The target is a plasmid stabilization protein from Rhizobiaceae.

Target sequence: MPVYRLEYHPRAEQDLVDIHKFIEDYSGKITADRKLAEIEAATYRLADLPKIGSIRDDLRPRLRAIPAAEKAVICFTVDDETRTVFIICVGYAGSNWERQIKGRK

Starting nanobody, numbered sequentially along its chain: QWQLVESGGGLVQAGGSLRLSCTASGFLLRLRPTGWYRQTAGNEREWVAFIKPFGEKKYADSVKGRFTISRDNAKNTVYLQMNSLKPEDTAVYYCAANVTRRGKDIIYWGQGTPVTVSS

Computed backbone of the complex, before any changes:
Amino acid sequence: MPVYRLEYHPRAEQDLVDIHKFIEDYSGKITADRKLAEIEAATYRLADLPKIGSIRDDLRPRLRAIPAAEKAVICFTVDDETRTVFIICVGYAGSNWERQIKGRK
Amino acid sequence: QWQLVESGGGLVQAGGSLRLSCTASGFLLRLRPTGWYRQTAGNEREWVAFIKPFGEKKYADSVKGRFTISRDNAKNTVYLQMNSLKPEDTAVYYCAANVTRRGKDIIYWGQGTPVTVSS
């Protein structure tokens, strides 16, 4: 079965960098690395099972969301023509990710 | 902004060792294949090694058994441990990260770190 590519919106890359720094500052390096590993694992499940999660058409057409790492939400869309999962946003621990989604092209 | 910065290159005698480092800013190396290429004067860049997101490592035949790639996720850094160096390993070594953009795979490159192995 073909595996989908994972593509990260540039601001979703920044989300992950910011989340790593946030957790490291408040809970230490070991916890930050573990939580990022959990988020990474969740994104790779999407390569195998891209059409899981909650449908959030209220925020953006064809948007899907899955939870990760207890406090994270991964927001993505699926393009079957290019076999690509597009990670638009990663939210963590009370971030305004729903507002951020609306501002991302 | 996205940057890859290599370090650790230098002059070493044959049989010696060097450790190259590549640190990324603005994105996480752990999320994509990352690795090393090298280039000698007048030649195309040749692939040396890379490490995949879940840790699978691949090496060019010319370096197997002598070079080891690794990644420190907390430092967002990939390393190339080069042992038993030979004069033919002399090259500029480039860090590379494979990224999908607009449905296409592209490579981000560092500026390179020179390695000279003297006989």
């Amino acid at each position: 079965m073909p595996v989908y590519r994972l593509e990260y919106h540039p601001r979703a890359e920044q989300d992950l960098v910011d989340i790593h720094k946030f957790i490291e500052d408040y809970s230490g390096k070991i916890t930050a690395d573990r939580k990022l590993a959990e988020i990474e694992a969740a994104t790779y499940r999407l390569a195998d099972l891209p059409k899981i999660g909650s449908i959030r058409d209220d925020l953006r057409p064809r948007l899907r969301a899955i939870p990760a790492a207890e406090k994270a939400v991964i927001c993505f869309t699926v393009d079957d023509e290019t076999r690509t999962v597009f990670i638009i946003c990663v939210g963590y621990a009370g971030s305004n990710w729903e507002r951020q989604i609306k501002g991302r092209k | 902004q996205w940057q890859l910065v290599e370090s650790g290159g230098g002059l070493v005698q044959a049989g010696g060792s060097l450790r190259l480092s590549c640190t990324a800013s603005g994105f996480l190396l752990r999320l994509r294949p990352t690795g090393w290429y090298r280039q000698t004067a007048g030649n195309e860049r040749e692939w040396v090694a890379f490490i995949k997101p879940f840790g699978e490592k691949k090496y060019a035949d010319s370096v197997k058994g002598r070079f080891t790639i690794s990644r420190d996720n907390a430092k967002n850094t990939v390393y190339l441990q080069m042992n038993s160096l030979k004069p033919e390993d002399t090259a500029v070594y480039y860090c590379a990260a494979n990224v999908t953009r607009r449905g296409k795979d592209i490579i981000y490159w560092g500026q390179g770190t020179p390695v000279t192995v003297s006989s």

Every structure and outcome here is computed rather than measured, so each statement about binding is a prediction from a modeled interface.

Round 1 applies Arg30Ser+Arg32Tyr to CDR1 of the starting design, our template until a variant outranks it. Binder Arg30 forms salt bridges with target Asp33 and Glu40 and rests against Leu36, while binder Arg32 pairs with target Glu13. Predicted affinity is much lower. The variant has no reliable pose, so its contacts are unknown. Both edits remove positive charge facing acidic residues, a plausible cost that cannot be divided between them.

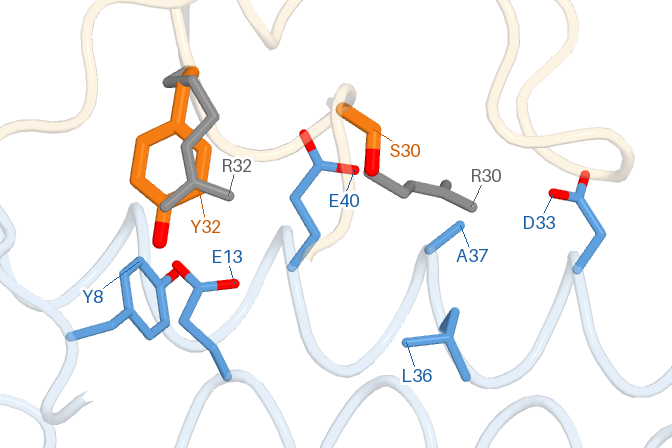
Arg30Ser+Arg32Tyr laid onto the template's pose, with old side chains gray, new ones orange, and target residues, including Glu13, Asp33 and Glu40, blue. Each close-up shows one of several predicted models, with close polar atoms joined by dashes; only those that persist from model to model count as bonds in the text.

Round 2 makes Asp105Trp in CDR3, where the aspartate forms a salt bridge with Arg5 on a target strand. The result is a large predicted loss, and the tryptophan cannot be placed with confidence. Losing the charge pair is a likely cause, and the bulky ring may add to it.

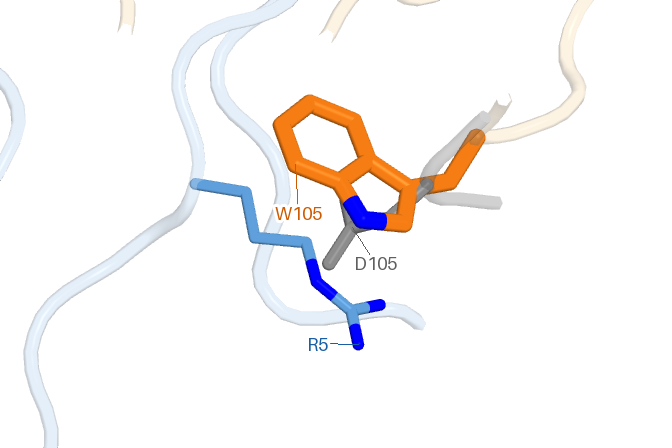
Asp105Trp overlaid on the template's pose beside target Arg5.

In round 3, Arg32His alone changes the binder's partner for target Glu13. This variant is a far poorer predicted binder, with an uncertain pose. Histidine is shorter than arginine and mostly uncharged at neutral pH, so it probably cannot maintain the salt bridge.

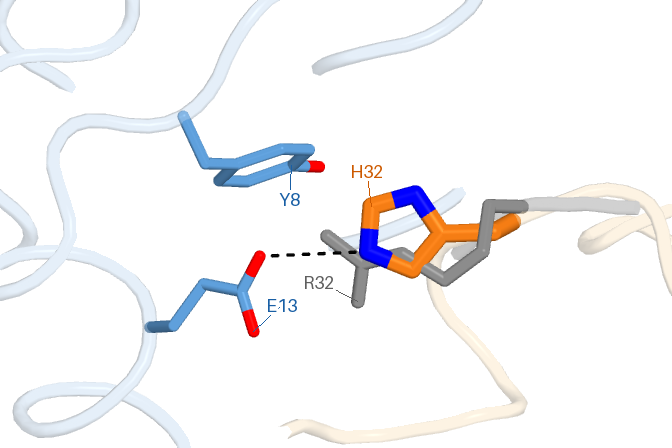
Arg32His with target Tyr8 and Glu13.

Round 4 tries Arg30Phe+Pro53Gly. The arginine bridges to target Asp33 and Glu40, and the CDR2 proline lies against target Tyr44. Predicted affinity falls sharply, and no dependable contacts emerge. Phenylalanine cannot form salt bridges, while glycine removes a packing surface and tends to loosen a loop. Either could contribute.

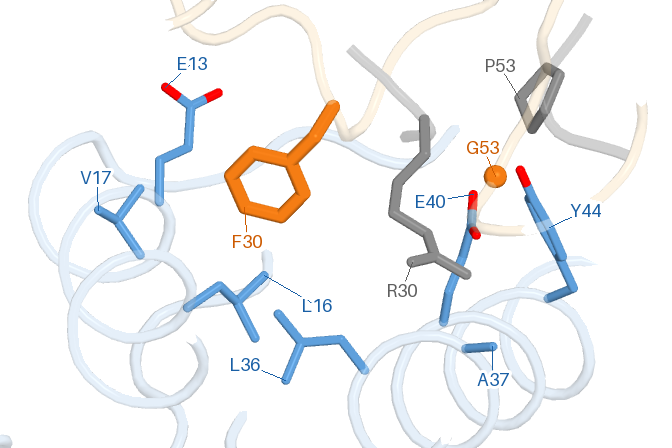
Arg30Phe+Pro53Gly among target residues including Leu36, Glu40 and Tyr44.

Round 5 turns to Gly103Val, at a CDR3 residue joined to target Glu7 by a backbone hydrogen bond. The predicted loss is large, and the complex is not modeled reliably. A backbone contact can still depend on residue identity: glycine permits tight approaches and conformations that a branched valine may not.

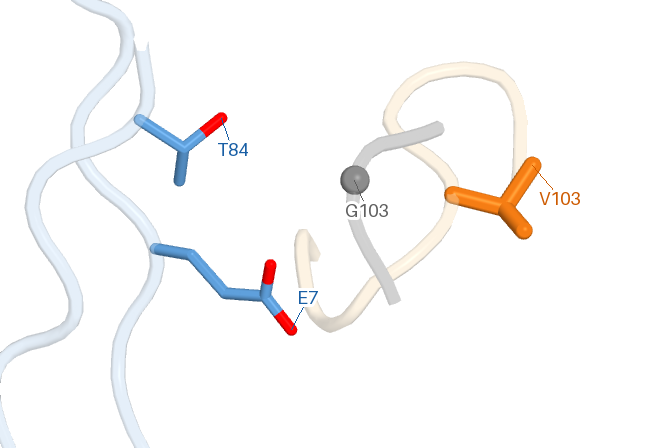
Gly103Val superimposed on the template's pose near target Glu7 and Thr84.

Round 6 tests Arg30Phe by itself, replacing the side chain that meets target Asp33, Leu36 and Glu40. Predicted affinity is much lower. Although the new contacts are uncertain, this edit is enough for a large loss without Pro53Gly. The likely lesson is that a hydrophobic ring cannot stand in for a positive charge at this acidic patch.

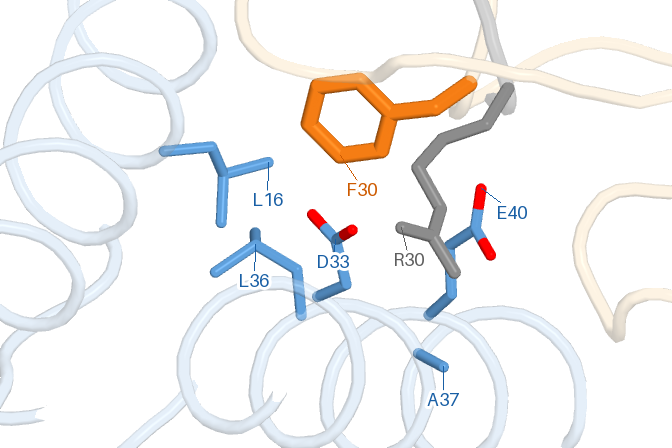
Arg30Phe with target Leu16, Asp33, Leu36, Ala37 and Glu40.

Round 7 introduces Arg30Val+Pro53Leu, changing the binder's link to target Asp33 and Glu40 and the proline against target Tyr44. A large predicted loss follows, with no trustworthy pose. The missing arginine charge could account for it, so we learn little about leucine at position 53.

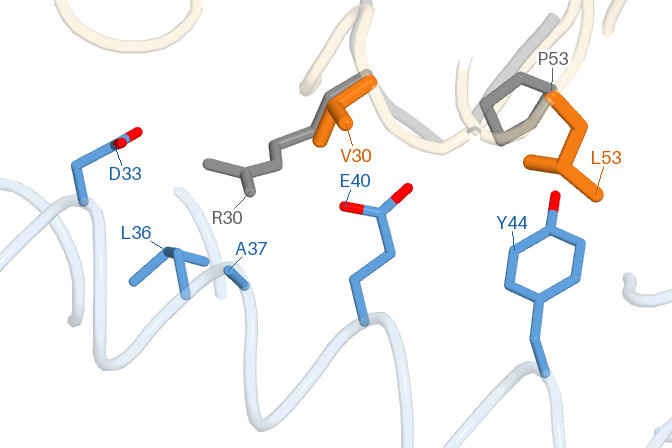
Arg30Val+Pro53Leu laid onto the template's pose near target Asp33, Glu40 and Tyr44.

Round 8 combines Phe27Leu+Arg32Tyr. Both original residues meet target Glu13, the phenylalanine through packing and the arginine through a salt bridge. The variant is a much poorer predicted binder, and its placement is unresolved. Given round 3, the lost salt bridge is a reasonable suspect, though this pair does not isolate it.

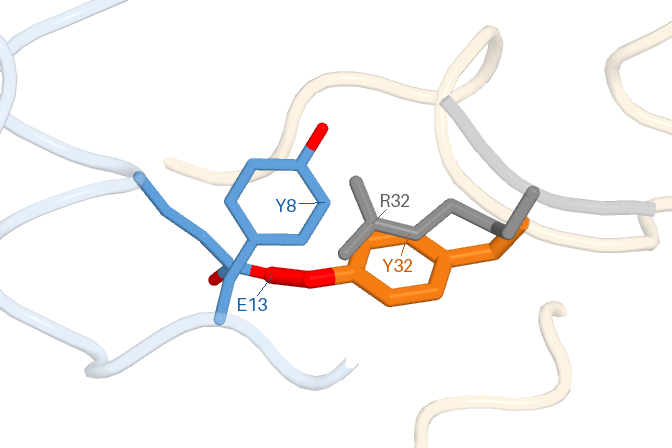
The Arg32Tyr edit beside target Tyr8 and Glu13.

Round 9 makes Leu31Val in CDR1. The leucine sits against target Tyr8 and Glu40 and has a backbone hydrogen bond to Tyr44. Predicted affinity is lower. Valine's contacts cannot be assigned, but it is shorter and branches closer to the backbone, so it may fill this space less well.

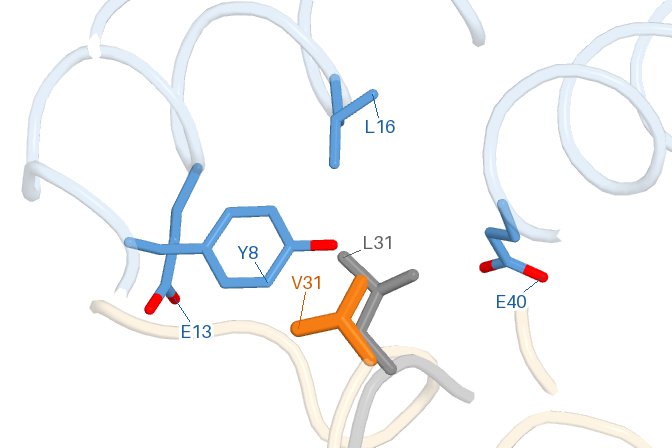
Leu31Val with target Tyr8, Glu13, Leu16 and Glu40.

In round 10, Phe54Arg replaces a CDR2 ring that rests on target Ala41 and Tyr44. The outcome is a predicted loss, without a settled pose. A flexible, charged side chain probably suits this largely nonpolar patch of helix poorly, even with target Glu40 nearby.

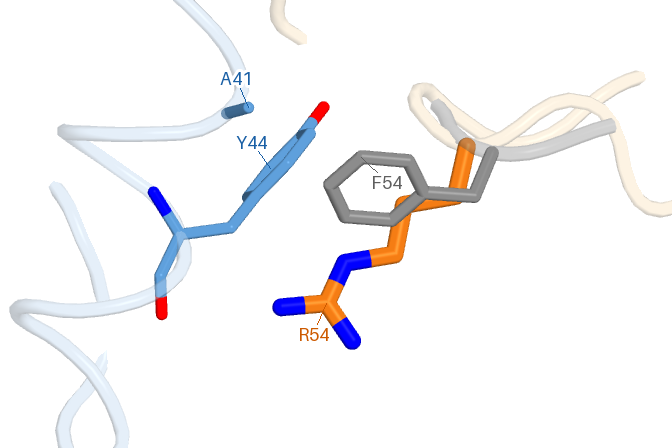
Phe54Arg beside target Ala41 and Tyr44.

Round 11 tries Arg30Ser+Arg102Tyr. Binder Arg30 pairs with target Asp33 and Glu40, while Arg102 in CDR3 has a backbone hydrogen bond to target Glu7. This is a poorer predicted binder. The drop is milder than in the earlier rounds that replace Arg30, and with no reliable pose, contacts cannot explain why.

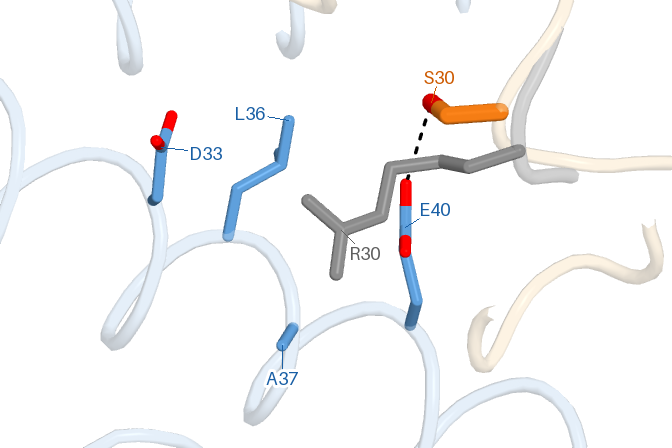
The Arg30Ser edit with target Asp33, Leu36, Ala37 and Glu40.

Round 12 applies Arg30Trp+Arg102Asp to the same positions, which face the target's Asp33 and Glu40 patch and its Glu7, respectively. Predicted affinity is far lower, and the binding geometry is unclear. Beyond the lost salt bridges, the new aspartate may be repelled by target Glu7, though the two effects cannot be separated.

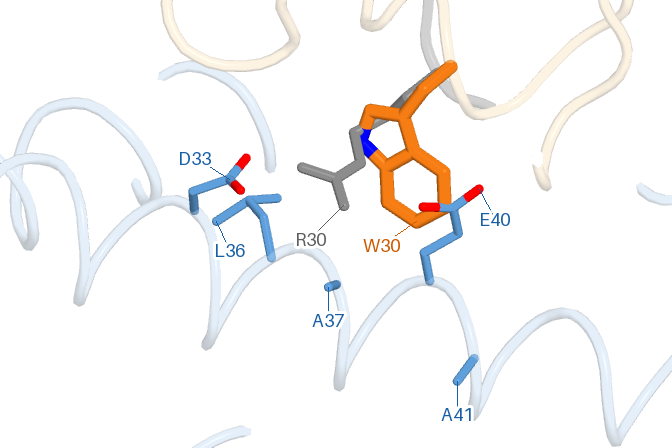
The Arg30Trp edit overlaid on the template's pose near target Asp33, Leu36 and Glu40.

Round 13 uses Arg30Phe+Arg32Tyr, putting rings in place of the arginines that pair with target Asp33, Glu40 and Glu13. The predicted loss is large, and neither ring has a dependable position. Read alongside round 1, this suggests that neutral replacements fail to complement the acidic surface whether residue 30 is small or large.

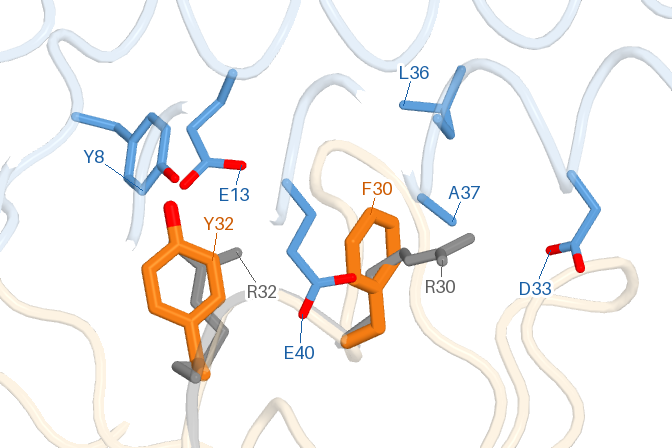
Arg30Phe+Arg32Tyr set onto the template's pose near target Glu13, Asp33 and Glu40.

Round 14 makes Leu28Ile+Phe54Tyr. The leucine lies against target Leu16 and Val17, and the phenylalanine against target Ala41 and Tyr44. Predicted affinity is lower, and the new contacts are uncertain. Moving a branch point or adding a hydroxyl can disturb close packing, and either might be responsible here.

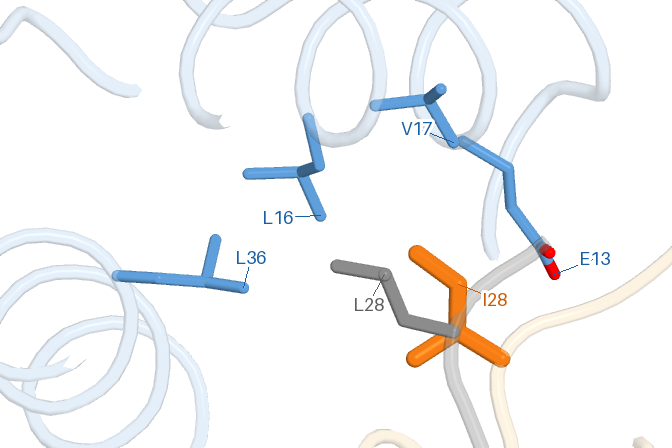
The Leu28Ile edit with target Glu13, Leu16, Val17 and Leu36.

Round 15 makes Thr100Val in CDR3, where the threonine lies against target Arg5 and Glu7. Predicted affinity is higher, and this variant becomes the template. The valine contacts target Leu6 and Glu7. It keeps threonine's branched shape but has a methyl in place of the hydroxyl, which probably suits the nonpolar parts of this strand better.

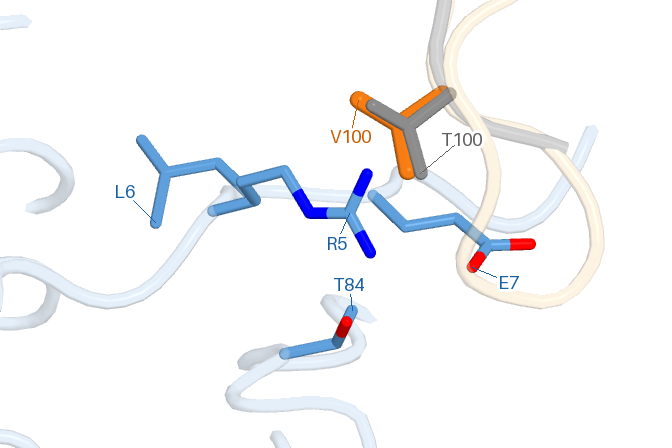
Thr100Val with target Arg5, Leu6, Glu7 and Thr84.

Round 16 adds Gly26Ile+Leu31Lys to the template, now carrying Val100. Here the glycine only grazes target Glu13, Gln14 and Val17, and the leucine rests on target Tyr8 and Glu40. The result is a much poorer predicted binder with no credible pose. Lysine may bury a charge in a partly nonpolar site, or isoleucine may strain the loop at the former glycine.

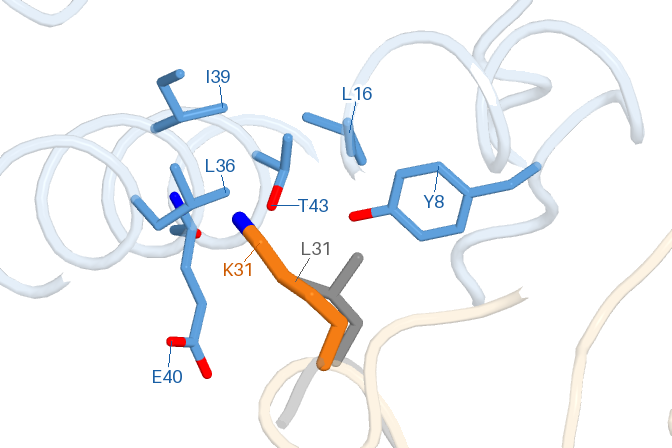
The Leu31Lys edit laid onto the template's pose near target Tyr8, Leu16, Leu36, Ile39 and Glu40.

Round 17 tries Phe27Leu+Pro53Ala. In this template the phenylalanine just brushes target Glu13 and Val17, while the proline sits against target Tyr44. Predicted affinity is about the same, and the edits are not carried forward. Binder Leu27 makes only glancing contact with Glu13, and Ala53 keeps the packing against Tyr44. Elsewhere, binder Leu28 gains a backbone hydrogen bond to target Glu13, and binder Leu31 and Val100 gain packing against target Glu13 and Arg5, respectively. Meanwhile binder Trp2, Arg30 and Ala74 lose their respective contacts with target Glu13, Ala37 and Lys29. These shifts may roughly cancel. The result also supports suspecting Arg32Tyr in round 8.

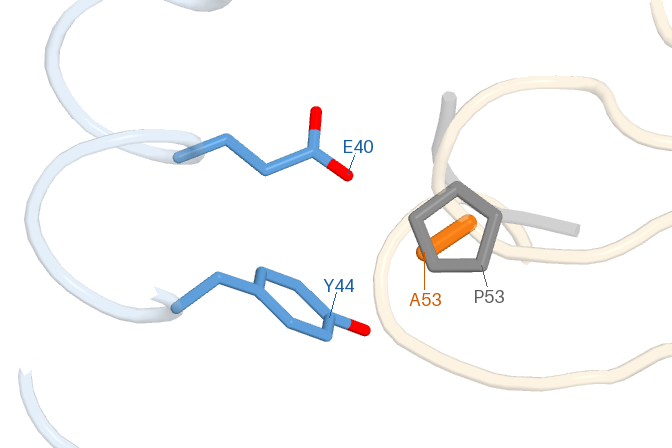
The Pro53Ala edit beside target Glu40 and Tyr44.

In round 18, Val100Lys replaces the side chain lying against target Leu6 and Glu7. There is a large predicted loss, and the lysine cannot be reliably located. Threonine and valine are both compact and branch at the beta carbon, which favors an extended backbone. Lysine lacks that shape and may also bring its charge too near target Arg5.

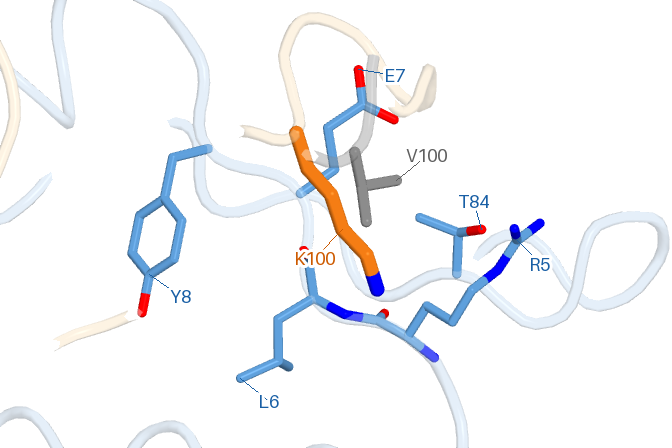
Val100Lys superimposed on the template's pose near target Arg5, Leu6, Glu7 and Tyr8.

Round 19 applies Leu31Phe+Phe54Leu. In the template, the leucine contacts target Tyr8 and Glu40, and the phenylalanine contacts target Glu40, Ala41 and Tyr44. The predicted gain is large, and both edits enter the template. Binder Phe31 keeps the contacts with Tyr8 and Glu40 and also reaches target Leu16, Leu36 and Ile39. Binder Leu54 rests against Glu40 and Tyr44, gives up Ala41 and adds a backbone hydrogen bond to Glu40. The binder's framework residue Ala74 loses its contact with target Lys29. The larger ring at 31 plausibly fills a hydrophobic pocket, which fits the loss with the smaller valine in round 9. Neither edit is tried alone, however, so the credit belongs to the pair.

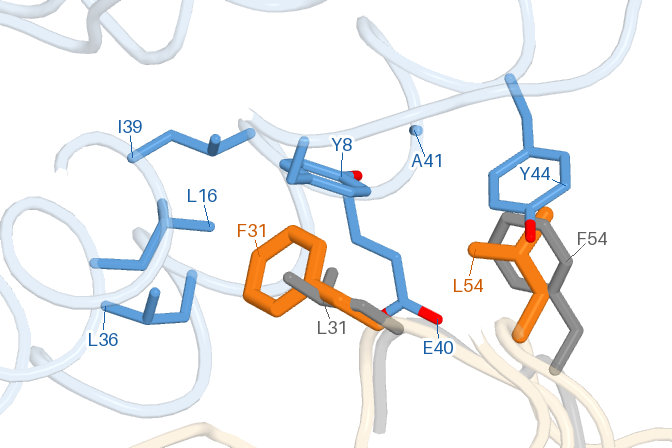
Leu31Phe+Phe54Leu with target Tyr8, Leu16, Leu36, Ile39, Glu40, Ala41 and Tyr44.

The top-ranked design in the series carries Leu31Phe+Phe54Leu+Thr100Val. It is a far better predicted binder than the starting nanobody, and its interface is modeled with confidence.

Final sequence: QWQLVESGGGLVQAGGSLRLSCTASGFLLRFRPTGWYRQTAGNEREWVAFIKPLGEKKYADSVKGRFTISRDNAKNTVYLQMNSLKPEDTAVYYCAANVVRRGKDIIYWGQGTPVTVSS

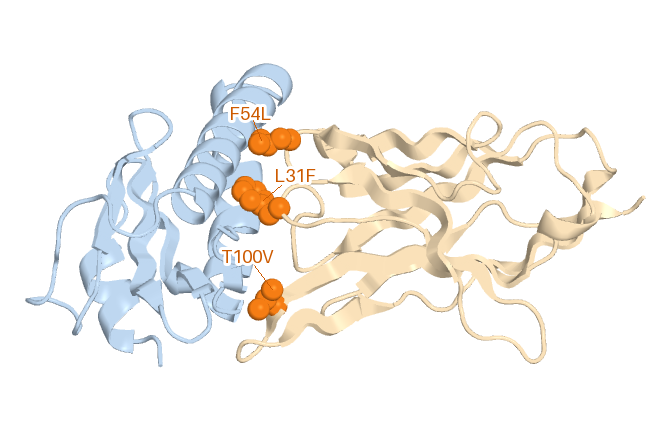
The whole final complex, with the target pale blue, the binder pale orange and the side chains that differ from the start as orange spheres.

Against this target, the predictions favor a CDR1 that combines positive charge with hydrophobic packing. Binder Arg30 pairs with target Asp33 and Glu40, and binder Arg32 with target Glu13. Every variant that replaces either arginine has lower predicted affinity. Between them, position 31 appears to suit a large nonpolar side chain reaching target Tyr8, Leu16, Leu36 and Ile39, while binder Leu28 covers target Leu16 and Val17.

In CDR2, the models favor nonpolar packing against target Tyr44. Proline serves at 53, with alanine tolerated alongside Phe27Leu, and leucine serves at 54 in combination with Phe31. The binder's framework also touches the target, Trp2 at Glu13 and Asn73 through a hydrogen bond to Asp33, though no edit tests these contacts.

Along the target strand, the favored CDR3 has a compact valine at 100, backbone hydrogen bonds from residues 101 to 103 to target Arg5, Glu7 and Tyr8, and Asp105 paired with target Arg5.

The predictions argue against neutral replacements for binder Arg30, Arg32 or Asp105, a branched residue in place of Gly103, a smaller side chain at 31, and positive charge at 54 or 100. They favor keeping the salt bridges and backbone pairing intact while adjusting the size and shape of the nonpolar side chains beside them.